Antibody variants against a PadR domain

The binder covers a mostly helical surface of a transcription regulator PadR N-terminal domain-containing protein, along with neighbouring loops and strands. This patch mixes exposed aromatic rings with acidic and basic side chains. All structures and binding outcomes here are predicted from computer models, and none is measured.

The target sequence: MSIQVSSELLDGMVLALLKREDMYGYIITNRIAESVSISVSTMYPVLRRLTTAGLLETYDKPFQGRNRRYYRITVAGRMKLVEILKDWEQYKISLDEILYPKNEKHHTREGVK

The starting antibody Fv: VH: QVQLVQSGAEVKKPGSSVKVSCKASGYTFTDYAMHWVRQAPGQGLEWIGYIVIIYGDIEYNQKFKDKATITADESTNTAYMELSSLRSEDTAVYYCARAGRGFRYWGQGTLVTVSS VL: DIQMTQSPSTLSASVGDRVTITCSASSSISYIHWYQQKPGKAPKLLIYTTSNLASGVPARFSGSGSGTEFTLTISSLQPDDFATYYCHQTWDLPFTFGQGTKVEVK

Computed backbone of the complex, before any changes:
Amino acid sequence: MSIQVSSELLDGMVLALLKREDMYGYIITNRIAESVSISVSTMYPVLRRLTTAGLLETYDKPFQGRNRRYYRITVAGRMKLVEILKDWEQYKISLDEILYPKNEKHHTREGVK
Amino acid sequence: QVQLVQSGAEVKKPGSSVKVSCKASGYTFTDYAMHWVRQAPGQGLEWIGYIVIIYGDIEYNQKFKDKATITADESTNTAYMELSSLRSEDTAVYYCARAGRGFRYWGQGTLVTVSS
Amino acid sequence: DIQMTQSPSTLSASVGDRVTITCSASSSISYIHWYQQKPGKAPKLLIYTTSNLASGVPARFSGSGSGTEFTLTISSLQPDDFATYYCHQTWDLPFTFGQGTKVEVK
């Protein structure tokens, strides 16, 4: 994938994954890095920033004799995700009007938020 | 061009240990996780574990947590895996692989043979 | 742990055949990867995230699926395609491979 992902979209991707379930850091970063063209090292600062901003919180859970750090979305994080999703939908619509010629009825797949 | 070059084949006696190296080039070593995978003769692939180089975050498949020790040296762009208390069932080809939209780059493999 | 089960384990085919290999996950996952391996060689990534061709992989290879069922298809088998194929999930730890499917000359 050659299209770059903005910082706001990275934030939204992290929040969206964690809205579904709590996850530990490597799984979050691995799932995102497999979907878009970014390095795993780029994602750890994103997790730290979102946690510092109060959009995520963490807790430790024992695993294989070590503690894994799990991330959980907060109420503030869920509200931020709603904002990001609204911005993304409007951005998608605007971009598709430019990228695709007029007279096409569907610009995106049905059911995409 | 991304390359992962592993150390050469090893013949070991039961009870000894071996340290396999994986030298990376052609990319920023600290940006990615390095994974280790084994393949016993005539068998399939088994995931051993990973290290996220820059943070030293290491996880093991439970099957290998008491067998394998994964490390890395940022100054030489080299990942290592040490296998301890070798047994005949540890005979396998051991691969390093860099993650990122699948295991995209693989080392050539290191055959470790454990025999008395 | 997410178990990956490939079918068939061995497949005899002729050049020109359409070949289909399936991979079943023990729980729902969003994507898998496919690898080709020839004797004495490291695995080679063919398909990543279910349906994306890796660089340099011929268009006769394709992947599809979702949830628990995934397929690799070779539309017209070529001599270079006789090899063993593995599916691989990187959705959750431990990462797991299917047991492999050997595609051999009929």
């Amino acid at each position: 994938m050659s299209i770059q992902v903005s910082s706001e979209l990275l934030d939204g991707m992290v929040l969206a994954l964690l809205k579904r379930e709590d996850m530990y850091g490597y799984i979050i970063t691995n799932r995102i890095a497999e979907s878009v063209s970014i390095s795993v090292s780029t994602m750890y600062p994103v997790l730290r920033r979102l946690t510092t901003a109060g959009l995520l919180e963490t807790y430790d859970k024992p695993f294989q004799g070590r503690n894994r750090r799990y991330y959980r979305i907060t109420v503030a994080g869920r509200m931020k995700l709603v904002e990001i999703l609204k911005d993304w939908e409007q951005y998608k619509i605007s971009l598709d009007e430019i990228l695709y010629p007029k007279n096409e009825k569907h610009h995106t797949r049905e059911g995409v938020k | 061009q991304v390359q992962l070059v592993q150390s050469g084949a090893e013949v070991k006696k039961p009870g000894s240990s071996v340290k396999v190296s994986c030298k990376a080039s052609g990319y920023t070593f600290t940006d990615y996780a390095m994974h280790w995978v084994r393949q016993a003769p005539g068998q399939g692939l088994e995931w051993i574990g990973y290290i996220v180089i820059i943070y030293g975050d290491i996880e093991y498949n439970q099957k290998f947590k008491d067998k394998a020790t994964i490390t890395a040296d940022e100054s030489t762009n080299t990942a290592y895996m040490e296998l301890s208390s070798l047994r005949s069932e540890d005979t396998a080809v051991y691969y390093c692989a860099r993650a990122g939209r699948g295991f995209r780059y693989w080392g050539q493999g290191t055959l470790v043979t454990v025999s008395s | 742990d997410i178990q990956m089960t490939q079918s068939p384990s061995t497949l005899s085919a002729s050049v020109g055949d359409r070949v289909t290999i399936t991979c079943s996950a023990s729980s729902s996952i969003s994507y898998i990867h496919w690898y080709q391996q020839k004797p004495g060689k490291a695995p080679k990534l063919l398909i990543y995230t279910t349906s994306n061709l890796a660089s340099g992989v011929p268009a006769r290879f394709s992947g599809s699926g979702s949830g628990t069922e995934f397929t690799l298809t070779i539309s017209s088998l070529q001599p270079d395609d006789f090899a063993t194929y593995y599916c691989h999930q990187t959705w959750d730890l431990p990462f797991t491979f299917g047991q492999g499917t050997k595609v051999e000359v009929k």

Binder residues are marked HC for heavy chain or LC for light chain, and unmarked residues belong to the target. Numbering is sequential along each chain. Each variant is made from, and compared with, the running best.

1. Does a variant with HC aspartate 31 to asparagine, HC isoleucine 58 to leucine and HC glycine 102 to serine at least match the starting design? No, its predicted binding falls far short. At the start, HC Asp31 hydrogen-bonds to Val40 and Ser41, while the backbones of HC Ile58 and HC Gly102 bond to Arg66 and Glu34, respectively. The variant cannot be placed reliably on the target, so contacts cannot show which mutation is responsible. The starting design stays.

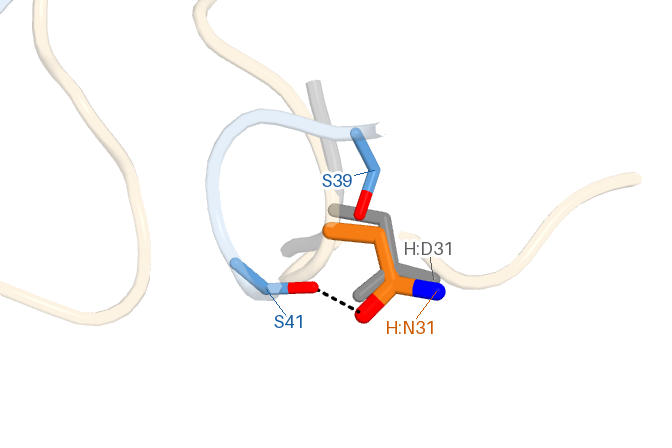
HC aspartate 31 to asparagine beside Ser39 and Ser41, with the old side chain gray, the new one orange and target residues blue. Each close-up shows one of several predicted models, with close polar atoms joined by dashes; the text follows the consensus of the predictions, so the two can differ.

2. If the budget covers only variants that improve binding, does HC isoleucine 58 to lysine qualify? It does; predicted binding goes up. In CDR-H2, HC Ile58 makes a backbone hydrogen bond to Arg66, which the lysine only grazes. Elsewhere, Glu34 gains a bond from the HC Arg101 backbone and loses one from LC Tyr31, and some packing against Val36 and Tyr26 disappears. These contacts do not readily explain the gain. The variant becomes the running best.

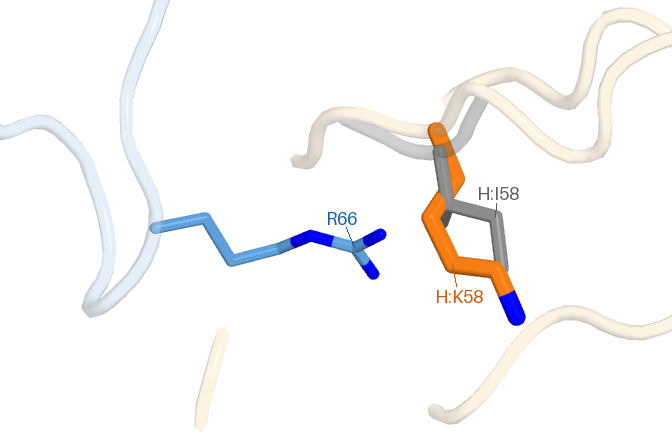
HC isoleucine 58 to lysine, shown with target Arg66.

3. Is binding lost with HC alanine 33 to leucine, HC glycine 100 to serine and LC histidine 33 to tyrosine? Yes, modelled binding declines sharply. Beforehand, HC Ala33 rests against Tyr26, HC Gly100 skims Glu34, and LC His33 hydrogen-bonds to that glutamate. All three replacements are larger, so crowding is plausible, but there is no dependable model of the complex to confirm it. None is kept.

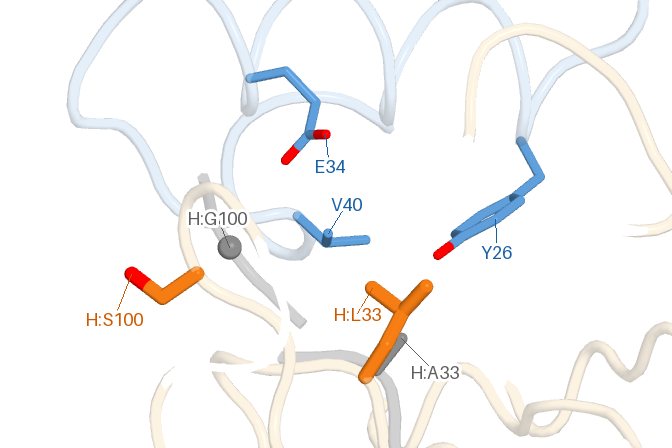
HC alanine 33 to leucine and HC glycine 100 to serine, overlaid on the earlier design's pose with Tyr26, Glu34 and Val40.

4. How does HC glycine 100 to alanine affect the thermodynamic favourability of binding? It is predicted to stay about the same. This CDR-H3 position exchanges a faint contact with Glu34 for packing against target Ala33. There seems to be room for a methyl group but little reward for it, and the glycine stays.

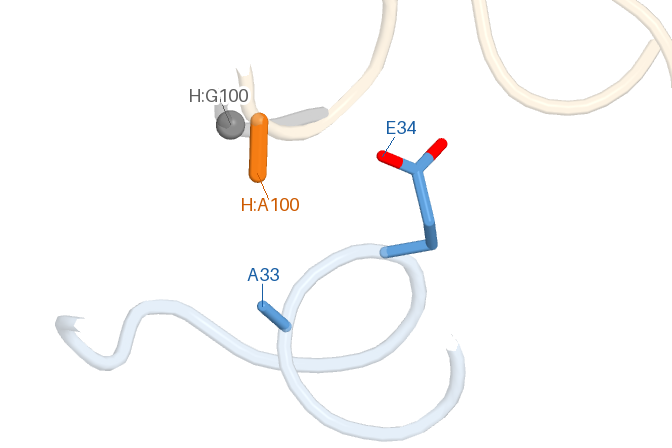
HC glycine 100 to alanine, next to target Ala33 and Glu34.

5. With the running best as the bar, does LC histidine 33 to aspartate clear it? No, computed binding falls well below it. LC His33 in CDR-L1 hydrogen-bonds to Glu34, whereas aspartate puts a negative charge beside that acid. Glu34 also loses its bonds to LC Thr90 and the HC Arg101 backbone, though its own backbone gains one from LC Thr49. Repulsion between the carboxylates is the likely cause, and the histidine is retained.

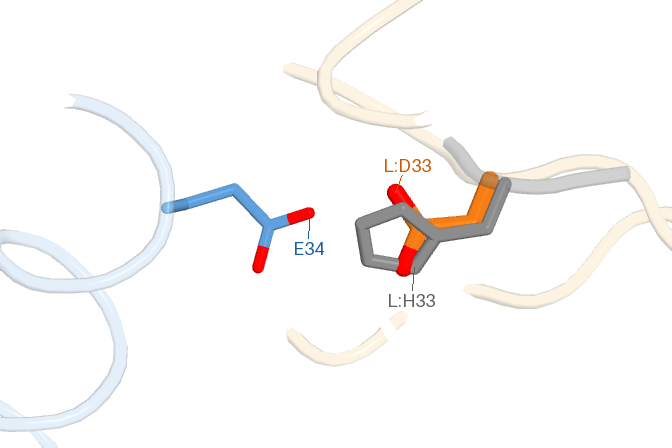
LC histidine 33 to aspartate, shown with target Glu34.

6. Does HC glycine 100 to proline earn a place among variants that improve binding? It doesn't; predicted binding is essentially flat. Where glycine only brushes Glu34, the proline ring lies against target Ala33 and Val40. As with alanine, the extra nonpolar contact appears tolerated without a clear benefit. The running best is unchanged.

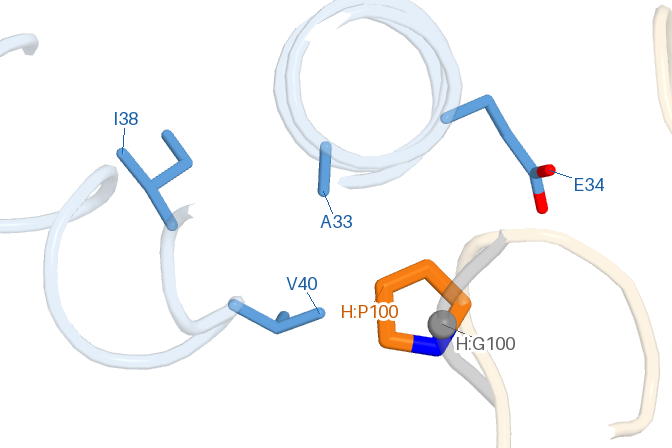
HC glycine 100 to proline among target Ala33, Glu34, Ile38 and Val40.

7. Is any binding given up with HC tyrosine 32 to leucine, HC lysine 58 to threonine and HC glutamate 59 to histidine? Yes, it is expected to decline. HC His59 still leans on Phe63 but lacks the glutamate's salt bridge to Arg68. HC Leu32 loses the tyrosine's packing with Ser39, and the HC Asp57 bond to Tyr44 also goes. HC Thr58 does gain a hydrogen bond to Arg66. The missing charge pair is a reasonable suspect, though it is not tested alone. The variant is dropped.

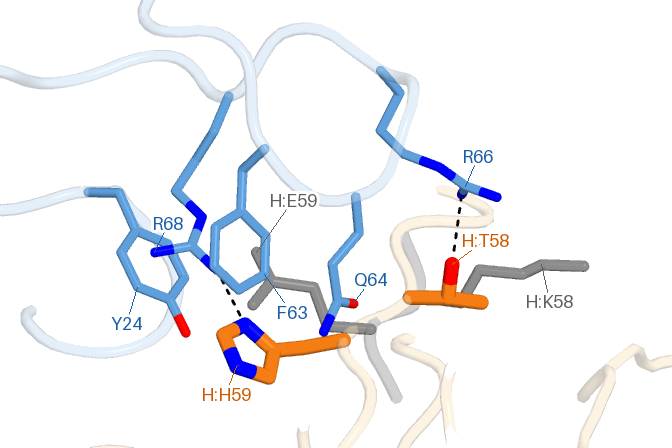
HC glutamate 59 to histidine and HC lysine 58 to threonine near Phe63, Gln64, Arg66 and Arg68.

8. What happens to the favourability of binding with HC tyrosine 50 to phenylalanine, HC aspartate 57 to tyrosine and LC tyrosine 31 to aspartate? It goes down steeply in the prediction. In the running best, HC Tyr50 sits against Tyr26, HC Asp57 hydrogen-bonds to Tyr44, and LC Tyr31 lies against Glu34. An acid near Glu34 may again be unwelcome, but the variant's placement is too uncertain to show new contacts. All three mutations are discarded.

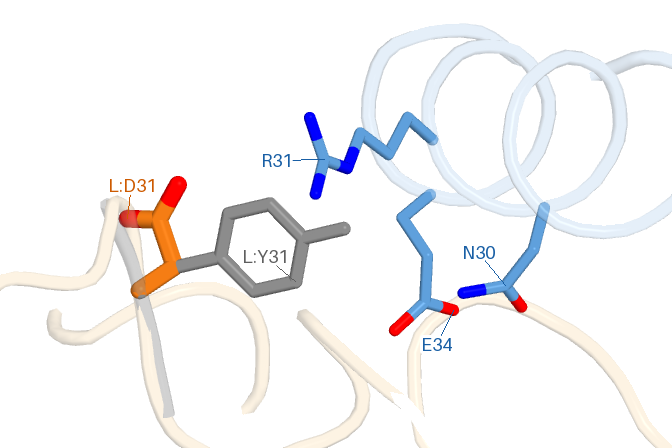
LC tyrosine 31 to aspartate, superimposed on the earlier design's pose with Asn30, Arg31 and Glu34.

9. Is a variant with HC alanine 33 to aspartate, HC glycine 100 to proline and LC tyrosine 31 to phenylalanine at least as good as the running best? Yes, and it is predicted to surpass it. HC Asp33 in CDR-H1 keeps the alanine's packing with Tyr26 and adds a hydrogen bond, as suits a carboxylate near a tyrosine hydroxyl. HC Pro100 nestles against target Ala33 and Glu34, and LC Phe31 preserves the ring's contact with Glu34. Since proline alone makes little difference, the new bond is an attractive explanation, but the mutations may act together. All three carry forward.

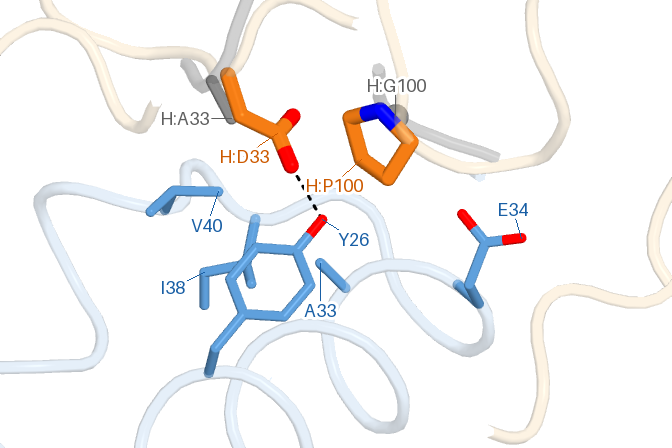
HC alanine 33 to aspartate and HC glycine 100 to proline, with target Tyr26, Ala33, Glu34 and Val40.

10. On a budget reserved for improvements, does combining HC threonine 28 to serine, HC glycine 56 to aspartate and LC isoleucine 32 to leucine qualify? It qualifies; computed binding rises. HC Asp56 makes a backbone hydrogen bond to Arg66, which the glycine hardly reaches. The other two positions have no consistent target contact before or after. Elsewhere, HC Asp31 and HC Tyr32 gain packing with Ser41 and Ser39, and HC Gln62 bonds to Gln64. The loops may be seated better, though no single mutation can take the credit. This is the new running best.

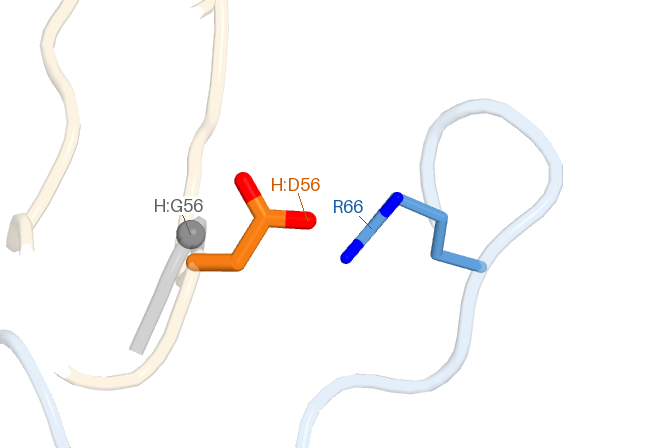
HC glycine 56 to aspartate, beside target Arg66.

11. Is binding lost with LC aspartate 92 to glutamine? No, it is predicted to be roughly preserved. LC Asp92 in CDR-L3 forms a salt bridge with Arg31, while glutamine finds no lasting partner. That bridge apparently contributes little, perhaps because water competes for both charges. With nothing gained, the aspartate stays.

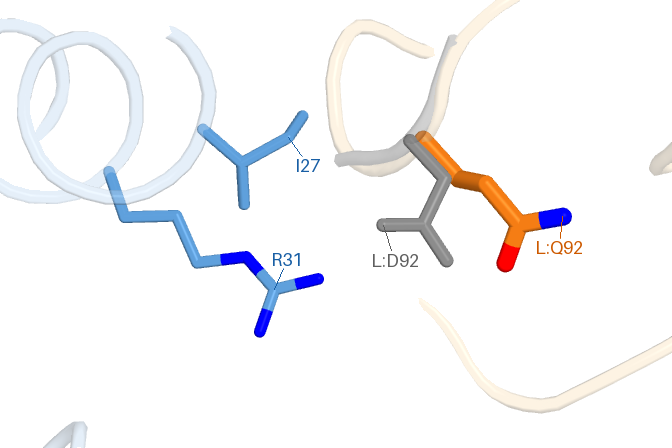
LC aspartate 92 to glutamine, with target Ile27 and Arg31.

12. How is the favourability of binding affected by HC tyrosine 55 to aspartate, HC arginine 101 to tyrosine and LC tyrosine 48 to tryptophan? It shows a large predicted drop. HC Tyr55 packs against Tyr44 and bonds to the Ser41 backbone, but the shorter aspartate merely grazes Tyr44. HC Tyr101 keeps the arginine's contacts and adds more at Val36 and Ser37. Framework LC Trp48 just reaches Glu34, which loses its bond to LC His33. The losses seem to outweigh the additions, and the variant is set aside.

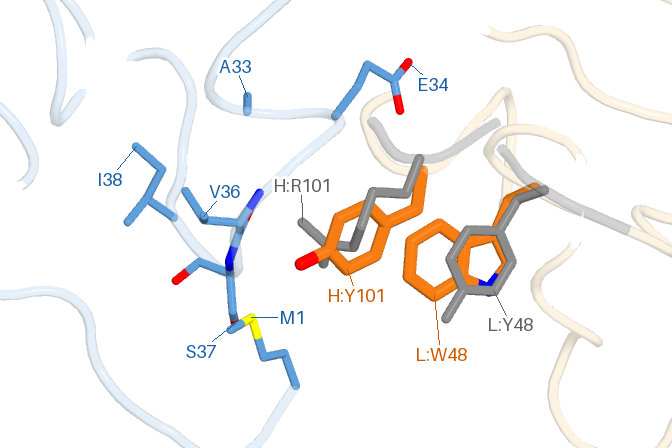
HC arginine 101 to tyrosine and LC tyrosine 48 to tryptophan around Glu34, Val36 and Ser37.

13. Does HC histidine 35 to methionine measure up to the running best? No, its modelled binding falls short. HC His35 hydrogen-bonds to Tyr26, which methionine scarcely contacts. HC Asp31 also loses its backbone bonds to Val40 and Ser41, while LC Phe95 gains packing with Tyr26. This suggests that a polar partner here both holds the tyrosine and helps position CDR-H1. The histidine remains.

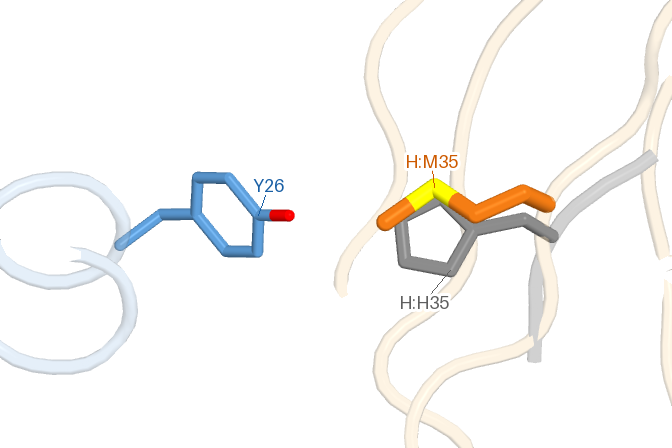
HC histidine 35 to methionine, next to target Tyr26.

14. If only stronger binders are worth making, does a variant with HC tyrosine 50 to phenylalanine, HC valine 52 to threonine and HC aspartate 57 to lysine qualify? It doesn't; predicted binding goes down. HC Phe50 still rests on Tyr26, but the more polar HC Thr52 loses the valine's snug fit with Tyr26 and Val40. HC Lys57 gives up the bond to Tyr44 and brushes the positively charged Arg66. The backbone pairing of HC Asp31 with Val40 and Ser41 also goes. Any of these losses could matter, and the mutations are not kept.

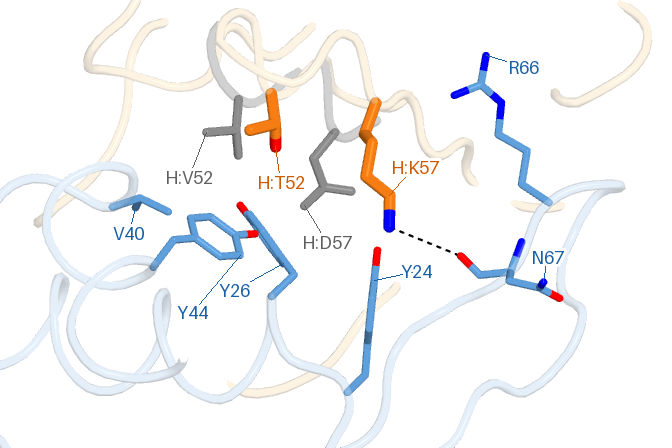
HC valine 52 to threonine and HC aspartate 57 to lysine, with Tyr26, Val40, Tyr44 and Arg66.

15. Is binding lost with HC tyrosine 32 to aspartate, HC arginine 101 to phenylalanine and LC histidine 33 to tyrosine? Yes, computed binding declines. HC Asp32 only skims Ser39, where the tyrosine packs. HC Phe101 lies against Val36 and Ser37 but cannot make the arginine's bond to the Val36 backbone. LC Tyr33 still hydrogen-bonds to Glu34, although LC Thr90 no longer does. These effects cannot be separated, and the running best stands.

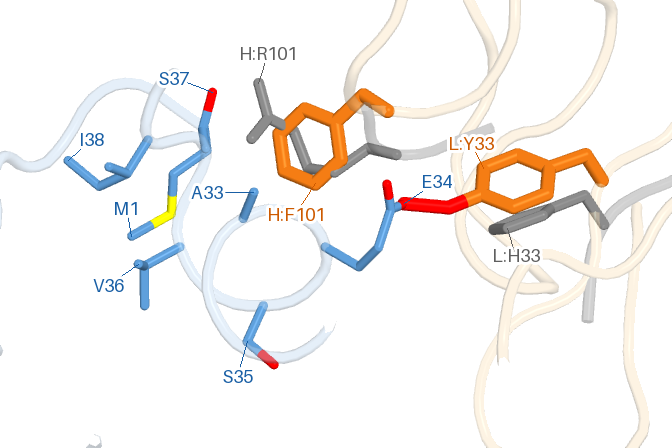
HC arginine 101 to phenylalanine and LC histidine 33 to tyrosine near Glu34, Val36 and Ser37.

The overall best is variant 10, which is predicted to bind far better than the start and has a confidently modelled interface. It carries HC Ser28, HC Asp33, HC Asp56, HC Lys58, HC Pro100, LC Phe31 and LC Leu32.

Its sequence: VH: QVQLVQSGAEVKKPGSSVKVSCKASGYSFTDYDMHWVRQAPGQGLEWIGYIVIIYDDKEYNQKFKDKATITADESTNTAYMELSSLRSEDTAVYYCARAPRGFRYWGQGTLVTVSS VL: DIQMTQSPSTLSASVGDRVTITCSASSSISFLHWYQQKPGKAPKLLIYTTSNLASGVPARFSGSGSGTEFTLTISSLQPDDFATYYCHQTWDLPFTFGQGTKVEVK

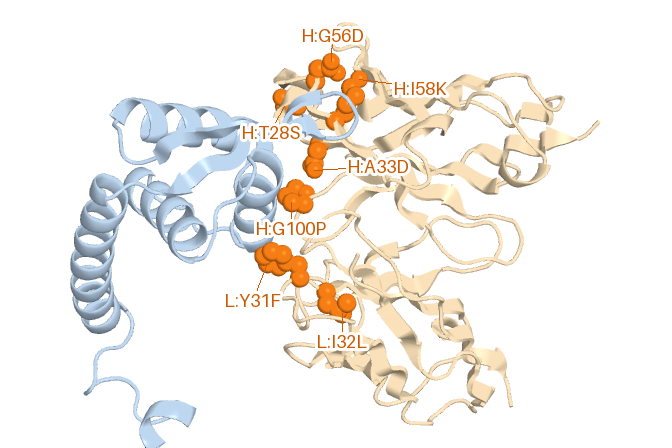
The whole final complex, with the target pale blue, the binder pale orange and side chains that differ from the start as orange spheres.

What does this target want from a binder? Around Tyr26, the predictions favour hydrogen-bonding partners, HC His35 and probably HC Asp33, supported by a ring at HC 50 and nonpolar HC Val52. Around Glu34, they favour LC His33, LC Thr90 and the CDR-H3 backbone as polar partners, with an aromatic at LC 31. On the less direct evidence of combined mutations, they also favour keeping HC Asp31 and HC Tyr32 along Ser39 to Ser41, HC Tyr55 and HC Asp57 at Tyr44, an acid at HC 59 for Arg68, and HC Arg101 at the Val36 backbone.

Lysine is preferred to isoleucine at HC 58, while HC 100 accepts glycine, alanine or proline, and the LC Asp92 salt bridge looks dispensable. The predictions argue most clearly against placing an acid beside Glu34 or trading the HC His35 hydrogen bond for a nonpolar side chain.